Mutating a nanobody against DNA polymerase subunit beta

The target was DNA polymerase subunit beta from Nitrososphaerota, possibly just one domain of it.

Target sequence: MARKTFIDLLIEGAEERSRFFRDFIKYAEKVKEIVKQRDPDARVMLFGSAVKGELRPDSDIDLLIITDIAEELDERIGLRMEVMKILGEGSPFEIHIVTAEEYEGWYRRFIDRFLEL

Starting nanobody, numbered sequentially rather than by an antibody scheme: QVQLQESGGGLVQAGESLRLSCAASGGTSSLKTMGWFRQAPGKEREFVASIIIKYGLTYAMDFVKGRFTISRDNSKNTLYLQMNSLKPEDTAVYYCAASSQNDALRRPSDFDYWGQGTQVTVSS

Computed backbone of the complex, before any changes:
Amino acid sequence: MARKTFIDLLIEGAEERSRFFRDFIKYAEKVKEIVKQRDPDARVMLFGSAVKGELRPDSDIDLLIITDIAEELDERIGLRMEVMKILGEGSPFEIHIVTAEEYEGWYRRFIDRFLEL
Amino acid sequence: QVQLQESGGGLVQAGESLRLSCAASGGTSSLKTMGWFRQAPGKEREFVASIIIKYGLTYAMDFVKGRFTISRDNSKNTLYLQMNSLKPEDTAVYYCAASSQNDALRRPSDFDYWGQGTQVTVSS
């Protein structure tokens, strides 16, 4: 007997997200490799609950990509699509793709703890 | 469908204050950024200020820094723009905008949803 219940489906969803939580640095470093192929000067950071050790099953993993490619909308969309292919559908990663100016203006003073890769 | 409705515009004298509101309705749980833009007659739509909703992280352009404050009431899904020390050059139609992407910060093309605008007129 192999009928799935509603509870079984909820557990399966949580287990898929747990894979990303258990090894998120590995995935983030793979993203960094792809990003640097487009822009060798790009910076990639983890911030938010992932860095603070506050990850929960419903948490997002915040990944900040700093690259001046983001100045152009089409380039930013293309990079996001490429990154999402690496991470797969249903990824818990929250991707922020911004220029250096946007990092300085919006993010830098806010981010108190981060892991730059 | 997300809908945005601005209110609070009007005619004021230079030096006075005004608070704009933007009520968001529809699938608002998908929104990640909101912002204010303005457009004076004959000019392009200009970024004023924006907020990343998850963090309450705000930015405002230098020409309004110190005078305008963007904020959001999460319980009401309402964005505000407090405008102090108003000048005649602030006269414009003010637009509320929103996006489902957290890095839609300052360019009009980054934002998915727009209100119809509210007129602010500052007389000398």

Every structure and outcome here was a computer prediction, and none was measured in a lab.

1. Within the binder, Y55M (CDR2) plus D103Q (CDR3) decreased predicted affinity relative to the starting design, which remained the reference. M55 still packed on target F47 but lacked the tyrosine's contact with F110 and hydrogen bond to D62. Q103 kept a hydrogen bond to the target's I97 backbone, but the salt bridge to R80 became a neutral hydrogen bond. Binder K32 and K54 also lost salt bridges. Either mutation could have been responsible.

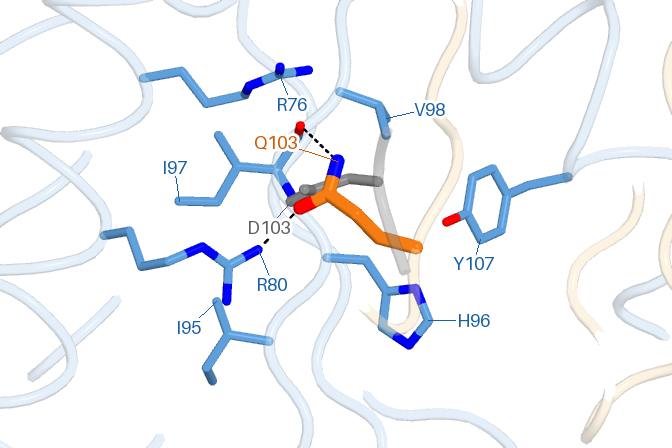
D103Q, with the old side chain in gray, the new one in orange and target residues, including R76, R80 and I97, in blue. Each close-up shows one of several predicted models, with close polar atoms joined by dashes; the text counts only contacts that most of the models share.

2. R106Y in the binder's CDR3 was expected to lower affinity, and was dropped. The arginine had paired with target E71 and E102 and lain against W106. Tyrosine held only E102, through packing and a hydrogen bond, suggesting that this acidic patch preferred a positive charge.

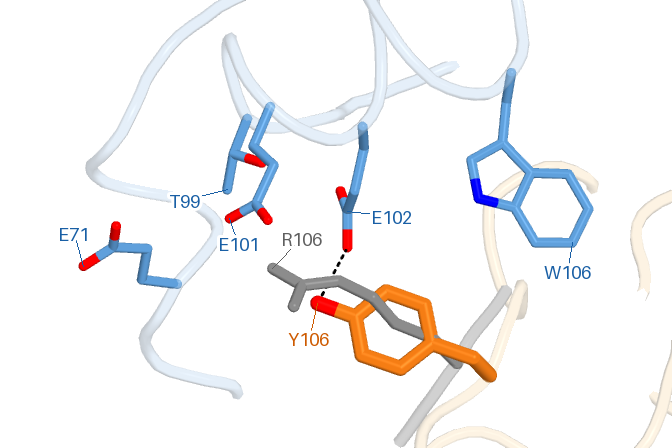
R106Y beside target E71, E102 and W106.

3. For predicted binding, Y55F with R107P was strongly detrimental, and no reliable complex emerged. The pair removed the hydroxyl that bonded to target D62 and the CDR3 arginine that bridged to E71 and E102. Proline may also have distorted the loop, but the effects could not be separated.

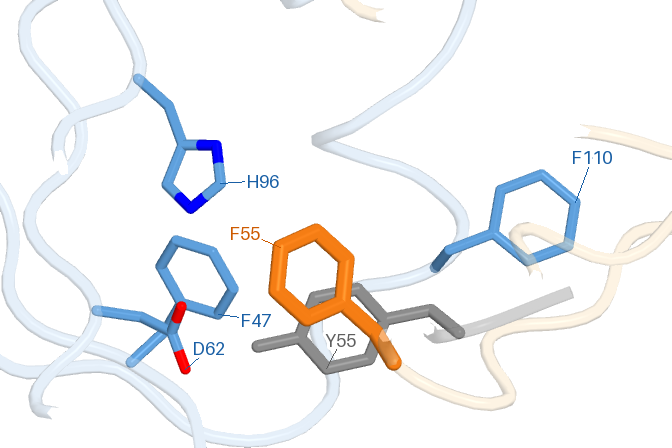
Y55F with target F47, D62 and F110.

4. The S50A change in CDR2 sharply decreased modelled affinity, leaving the binder's placement uncertain. Serine had hydrogen-bonded to target W106. Alanine differs only by lacking the hydroxyl, so that small polar contact probably mattered a good deal.

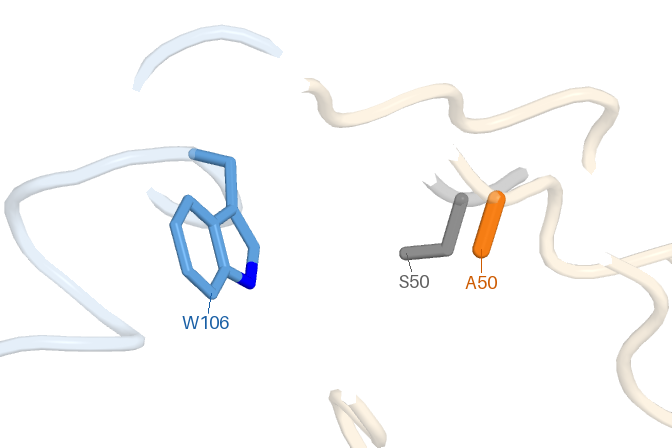
S50A next to target W106.

5. Y59G in CDR2 was expected to raise affinity, and this mutant became the reference. Tyrosine had packed on target G105 and W106, which glycine hardly reached. Elsewhere, backbone hydrogen bonds appeared between binder S50 and target W106 and between binder R107 and target A70, while binder Y55 packed on D62. Removing the ring may have let the binder settle better, though the contacts at 59 alone did not explain the gain.

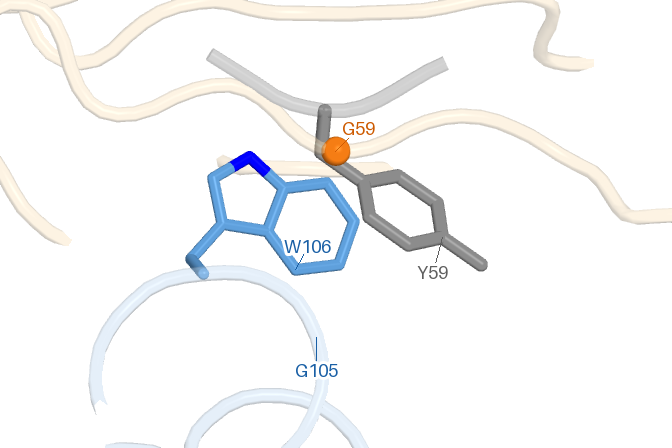
Y59G alongside target G105 and W106.

6. For modelled binding, R107E was highly detrimental and gave no dependable pose, so the reference stood. The arginine had packed on target E71 and formed a salt bridge with E102. Reversing its charge relieved a close approach to target R76, but presumably introduced repulsion from those glutamates.

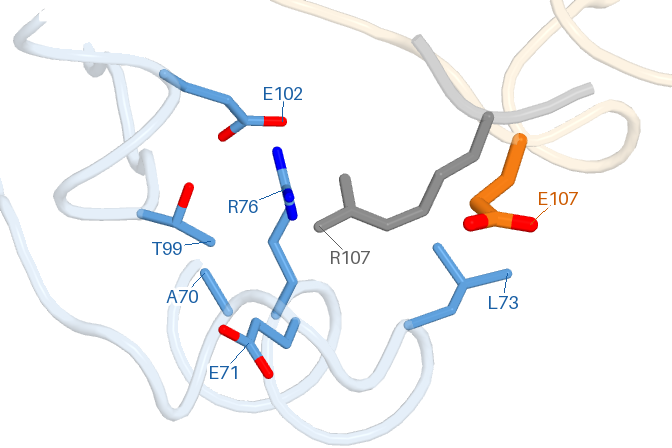
R107E among target E71, R76 and E102.

7. Within CDR3, A104W plus R107Y greatly decreased predicted affinity, and the complex could not be modelled with confidence. Binder A104 had made no consistent target contact, so there may have been no room for tryptophan. Tyrosine also gave up the salt bridge to target E102, leaving the cause ambiguous.

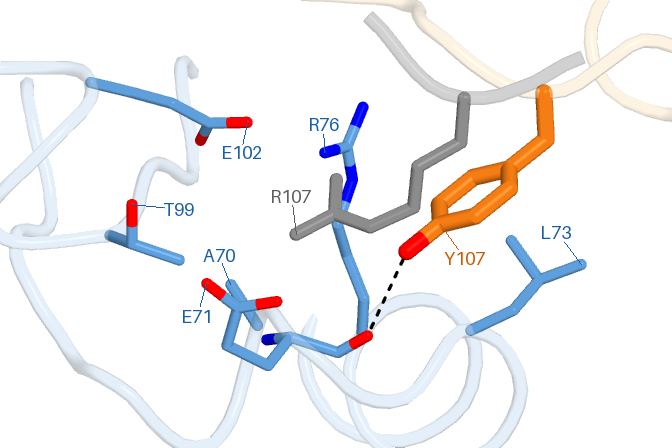
R107Y near target A70, E71 and E102.

8. I52D (CDR2) with L105W (CDR3) was expected to lower affinity severely, with no convincing binding mode. Binder I52 had packed on target W106 and Y107, and binder L105 on E102 and W106. A charge against aromatic rings or extra bulk in a snug spot could each have disrupted that packing.

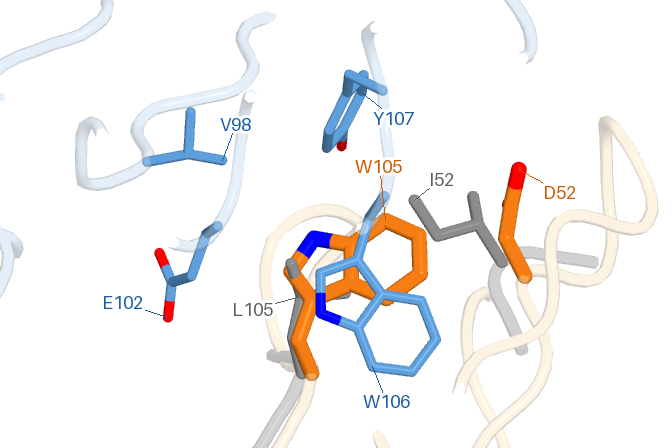
L105W and I52D around target E102, W106 and Y107.

9. For predicted binding, Y55L with L57Y in CDR2 was beneficial, and both mutations joined Y59G in the reference. L55 kept target F47 but let go of D62 and F110. Y57 retained the leucine's contacts with target W106, Y107 and F110 and extended to F47 and I111. Binder T58 gained a hydrogen bond to target R109, while binder K54 lost its salt bridge to D62. Broader coverage of the hydrophobic patch plausibly outweighed the losses, although neither mutation was tested alone.

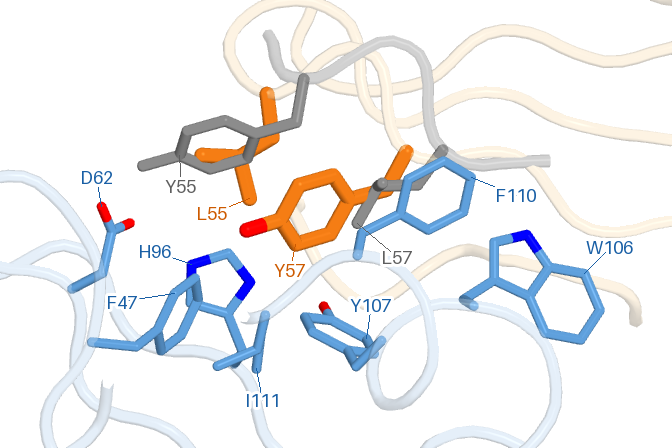
L57Y and Y55L with target F47, W106, Y107, F110 and I111.

10. Within CDR3, Q101F plus R107Y left predicted affinity about the same, and the reference was kept. F101 packed on target R80, which glutamine had only grazed. The new tyrosine gave up the salt bridges to target E71 and E102, while binder R106 lost its bridge to E71 but picked up contacts with T99 and E101. Gains may have offset losses, and the arginine at 107 was evidently replaceable in this combination.

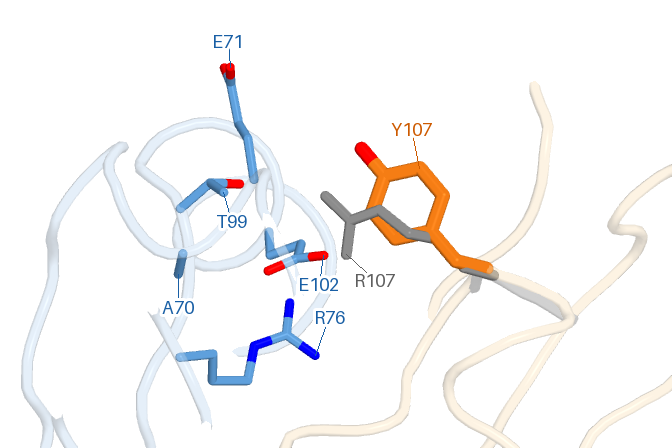
R107Y with target E71, T99 and E102.

11. R107F in the binder was expected to lower affinity substantially. Phenylalanine only brushed target L73 and R76, the salt bridges at 107 disappeared, and binder R106 lost E71 as well. Unlike the previous mutant, this one had no added packing on target R80, which may partly explain the difference.

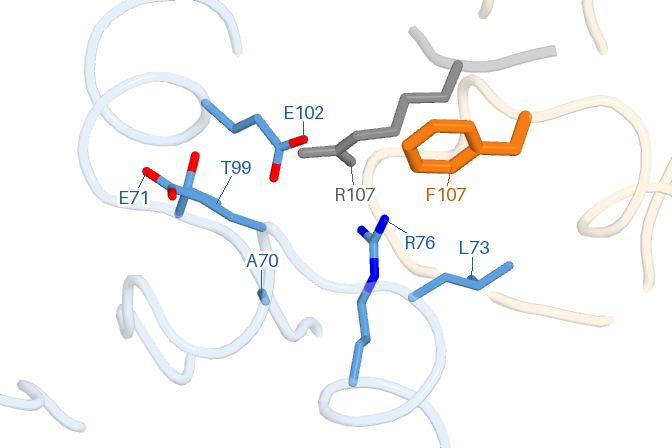
R107F near target E71, L73, R76 and E102.

12. For computed binding, Y57H with R106Y was very detrimental. H57 hydrogen-bonded to the target's W106 backbone but no longer reached F47 or I111. Y106 preserved packing on target E102 and W106 without the salt bridges to E71, E101 and E102. R106Y had already been unfavorable alone in an earlier background, and the smaller ring at 57 may have added to the damage.

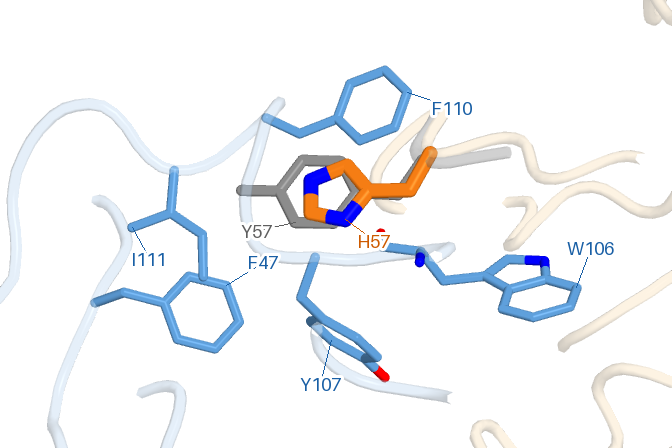
Y57H against target F47, W106, Y107, F110 and I111.

13. The binder's D103A change drastically decreased predicted affinity and yielded no trustworthy pose. In the reference, aspartate formed salt bridges with target R76 and R80 and hydrogen-bonded to the backbone of I97, in a strand. A methyl group could do neither, which pointed to D103 as an anchor.

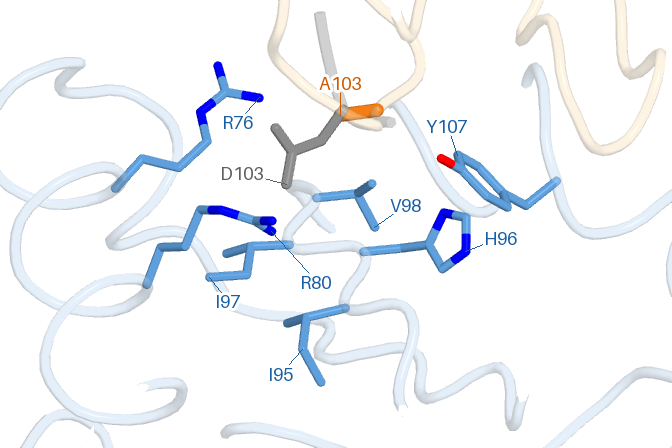
D103A beside target R76, R80 and I97.

14. I52L with R107W was expected to lower affinity by a wide margin. L52 stayed on target Y107 but slipped off W106. W107 found no stable partner, and binder R106 again lost target E71. Both the aromatic and acidic patches were thus less well engaged, and neither mutation could be blamed alone.

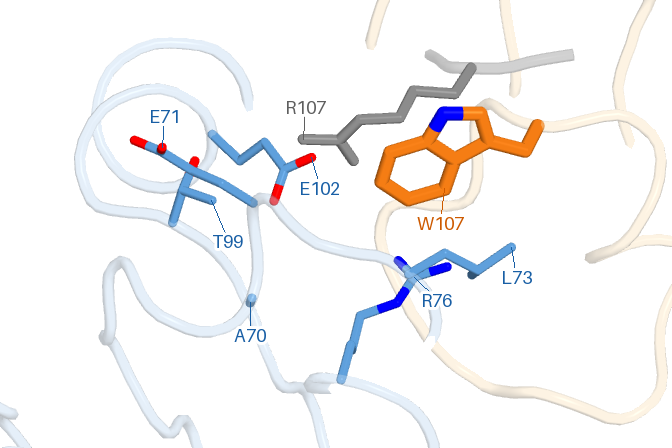
R107W near target E71, R76 and E102.

15. For predicted binding, D103V was strongly detrimental, with no well-defined complex. Valine is close to aspartate in size but offers neither charge for target R76 and R80 nor a side-chain hydrogen bond for I97. Filling the space was apparently not enough.

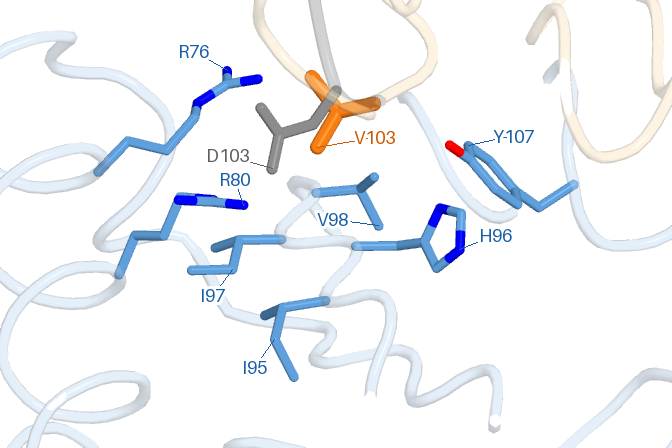
D103V with target R76, R80 and I97.

16. Within the binder, D103N decreased modelled affinity, though less than alanine or valine had. Asparagine kept the hydrogen bond to the target's I97 backbone but lost R76 and R80, and binder K32 lost its salt bridge to E94. Since the shape was nearly unchanged, this suggested that polarity preserved the pose while the negative charge strengthened it.

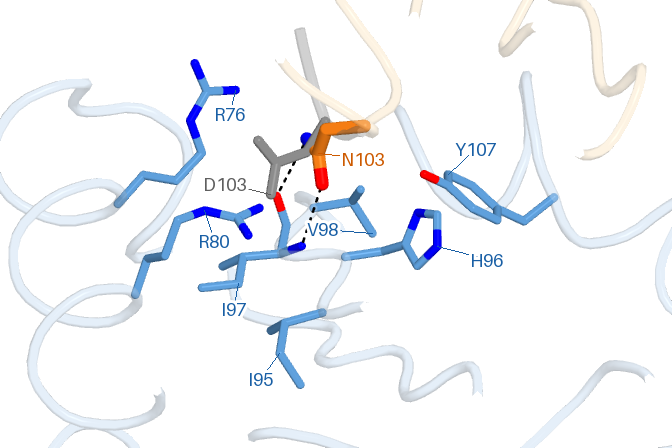
D103N among target R76, R80, H96 and I97.

17. I52V with D103P was expected to lower affinity steeply, and no credible pose was found. Valine shortened a side chain that had packed on target W106 and Y107, while proline removed the carboxylate facing R76 and R80. The other mutants at 103 suggested that this second loss could have been sufficient.

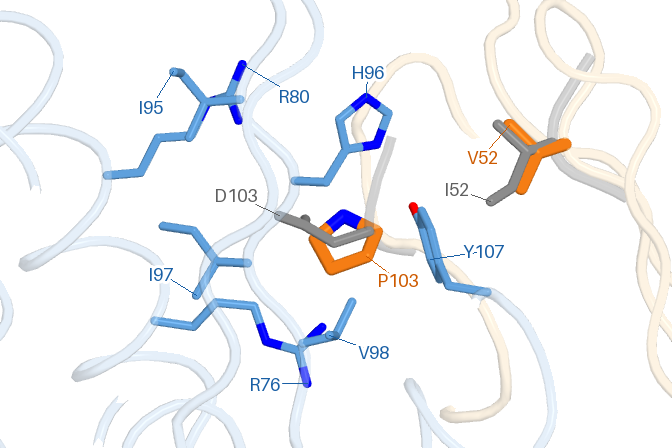
D103P and I52V with target R76, R80, I97 and Y107.

The best design overall was mutant 9, carrying Y55L, L57Y and Y59G. It had a confidently modelled interface and was predicted to bind far better than the start.

Final sequence: QVQLQESGGGLVQAGESLRLSCAASGGTSSLKTMGWFRQAPGKEREFVASIIIKLGYTGAMDFVKGRFTISRDNSKNTLYLQMNSLKPEDTAVYYCAASSQNDALRRPSDFDYWGQGTQVTVSS

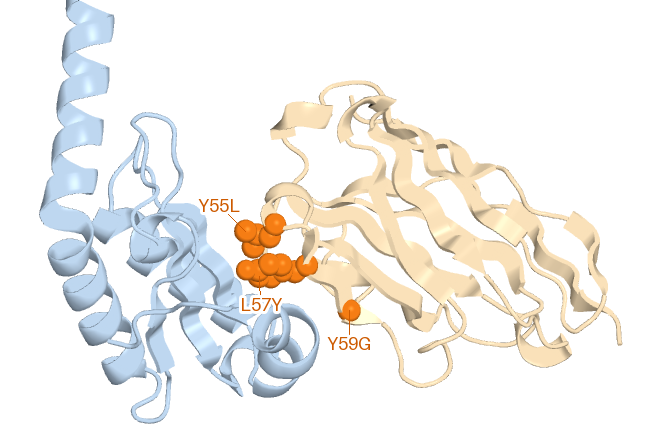
The whole final complex, with the target in pale blue, the binder in pale orange and side chains that differ from the start as orange spheres.

On the target's hydrophobic patch (F47, W106, Y107, F110 and I111), the predictions favored tyrosine at binder position 57 paired with leucine at 55, and glycine over tyrosine at 59. They also favored keeping the S50 hydroxyl for target W106. Binder I52 and L105 packed there too, and mutants that changed them fared badly, though always alongside another mutation.

In CDR3, the predictions favored matching the target's charges: aspartate at 103 for R76, R80 and the I97 backbone, and arginines at 106 and 107 for the acidic patch around E71 and E102. The changes to avoid were neutralizing 103, especially with a nonpolar residue, placing an acid at 107, and trading either arginine for an aromatic ring. The exception was R107Y combined with Q101F, which only broke even.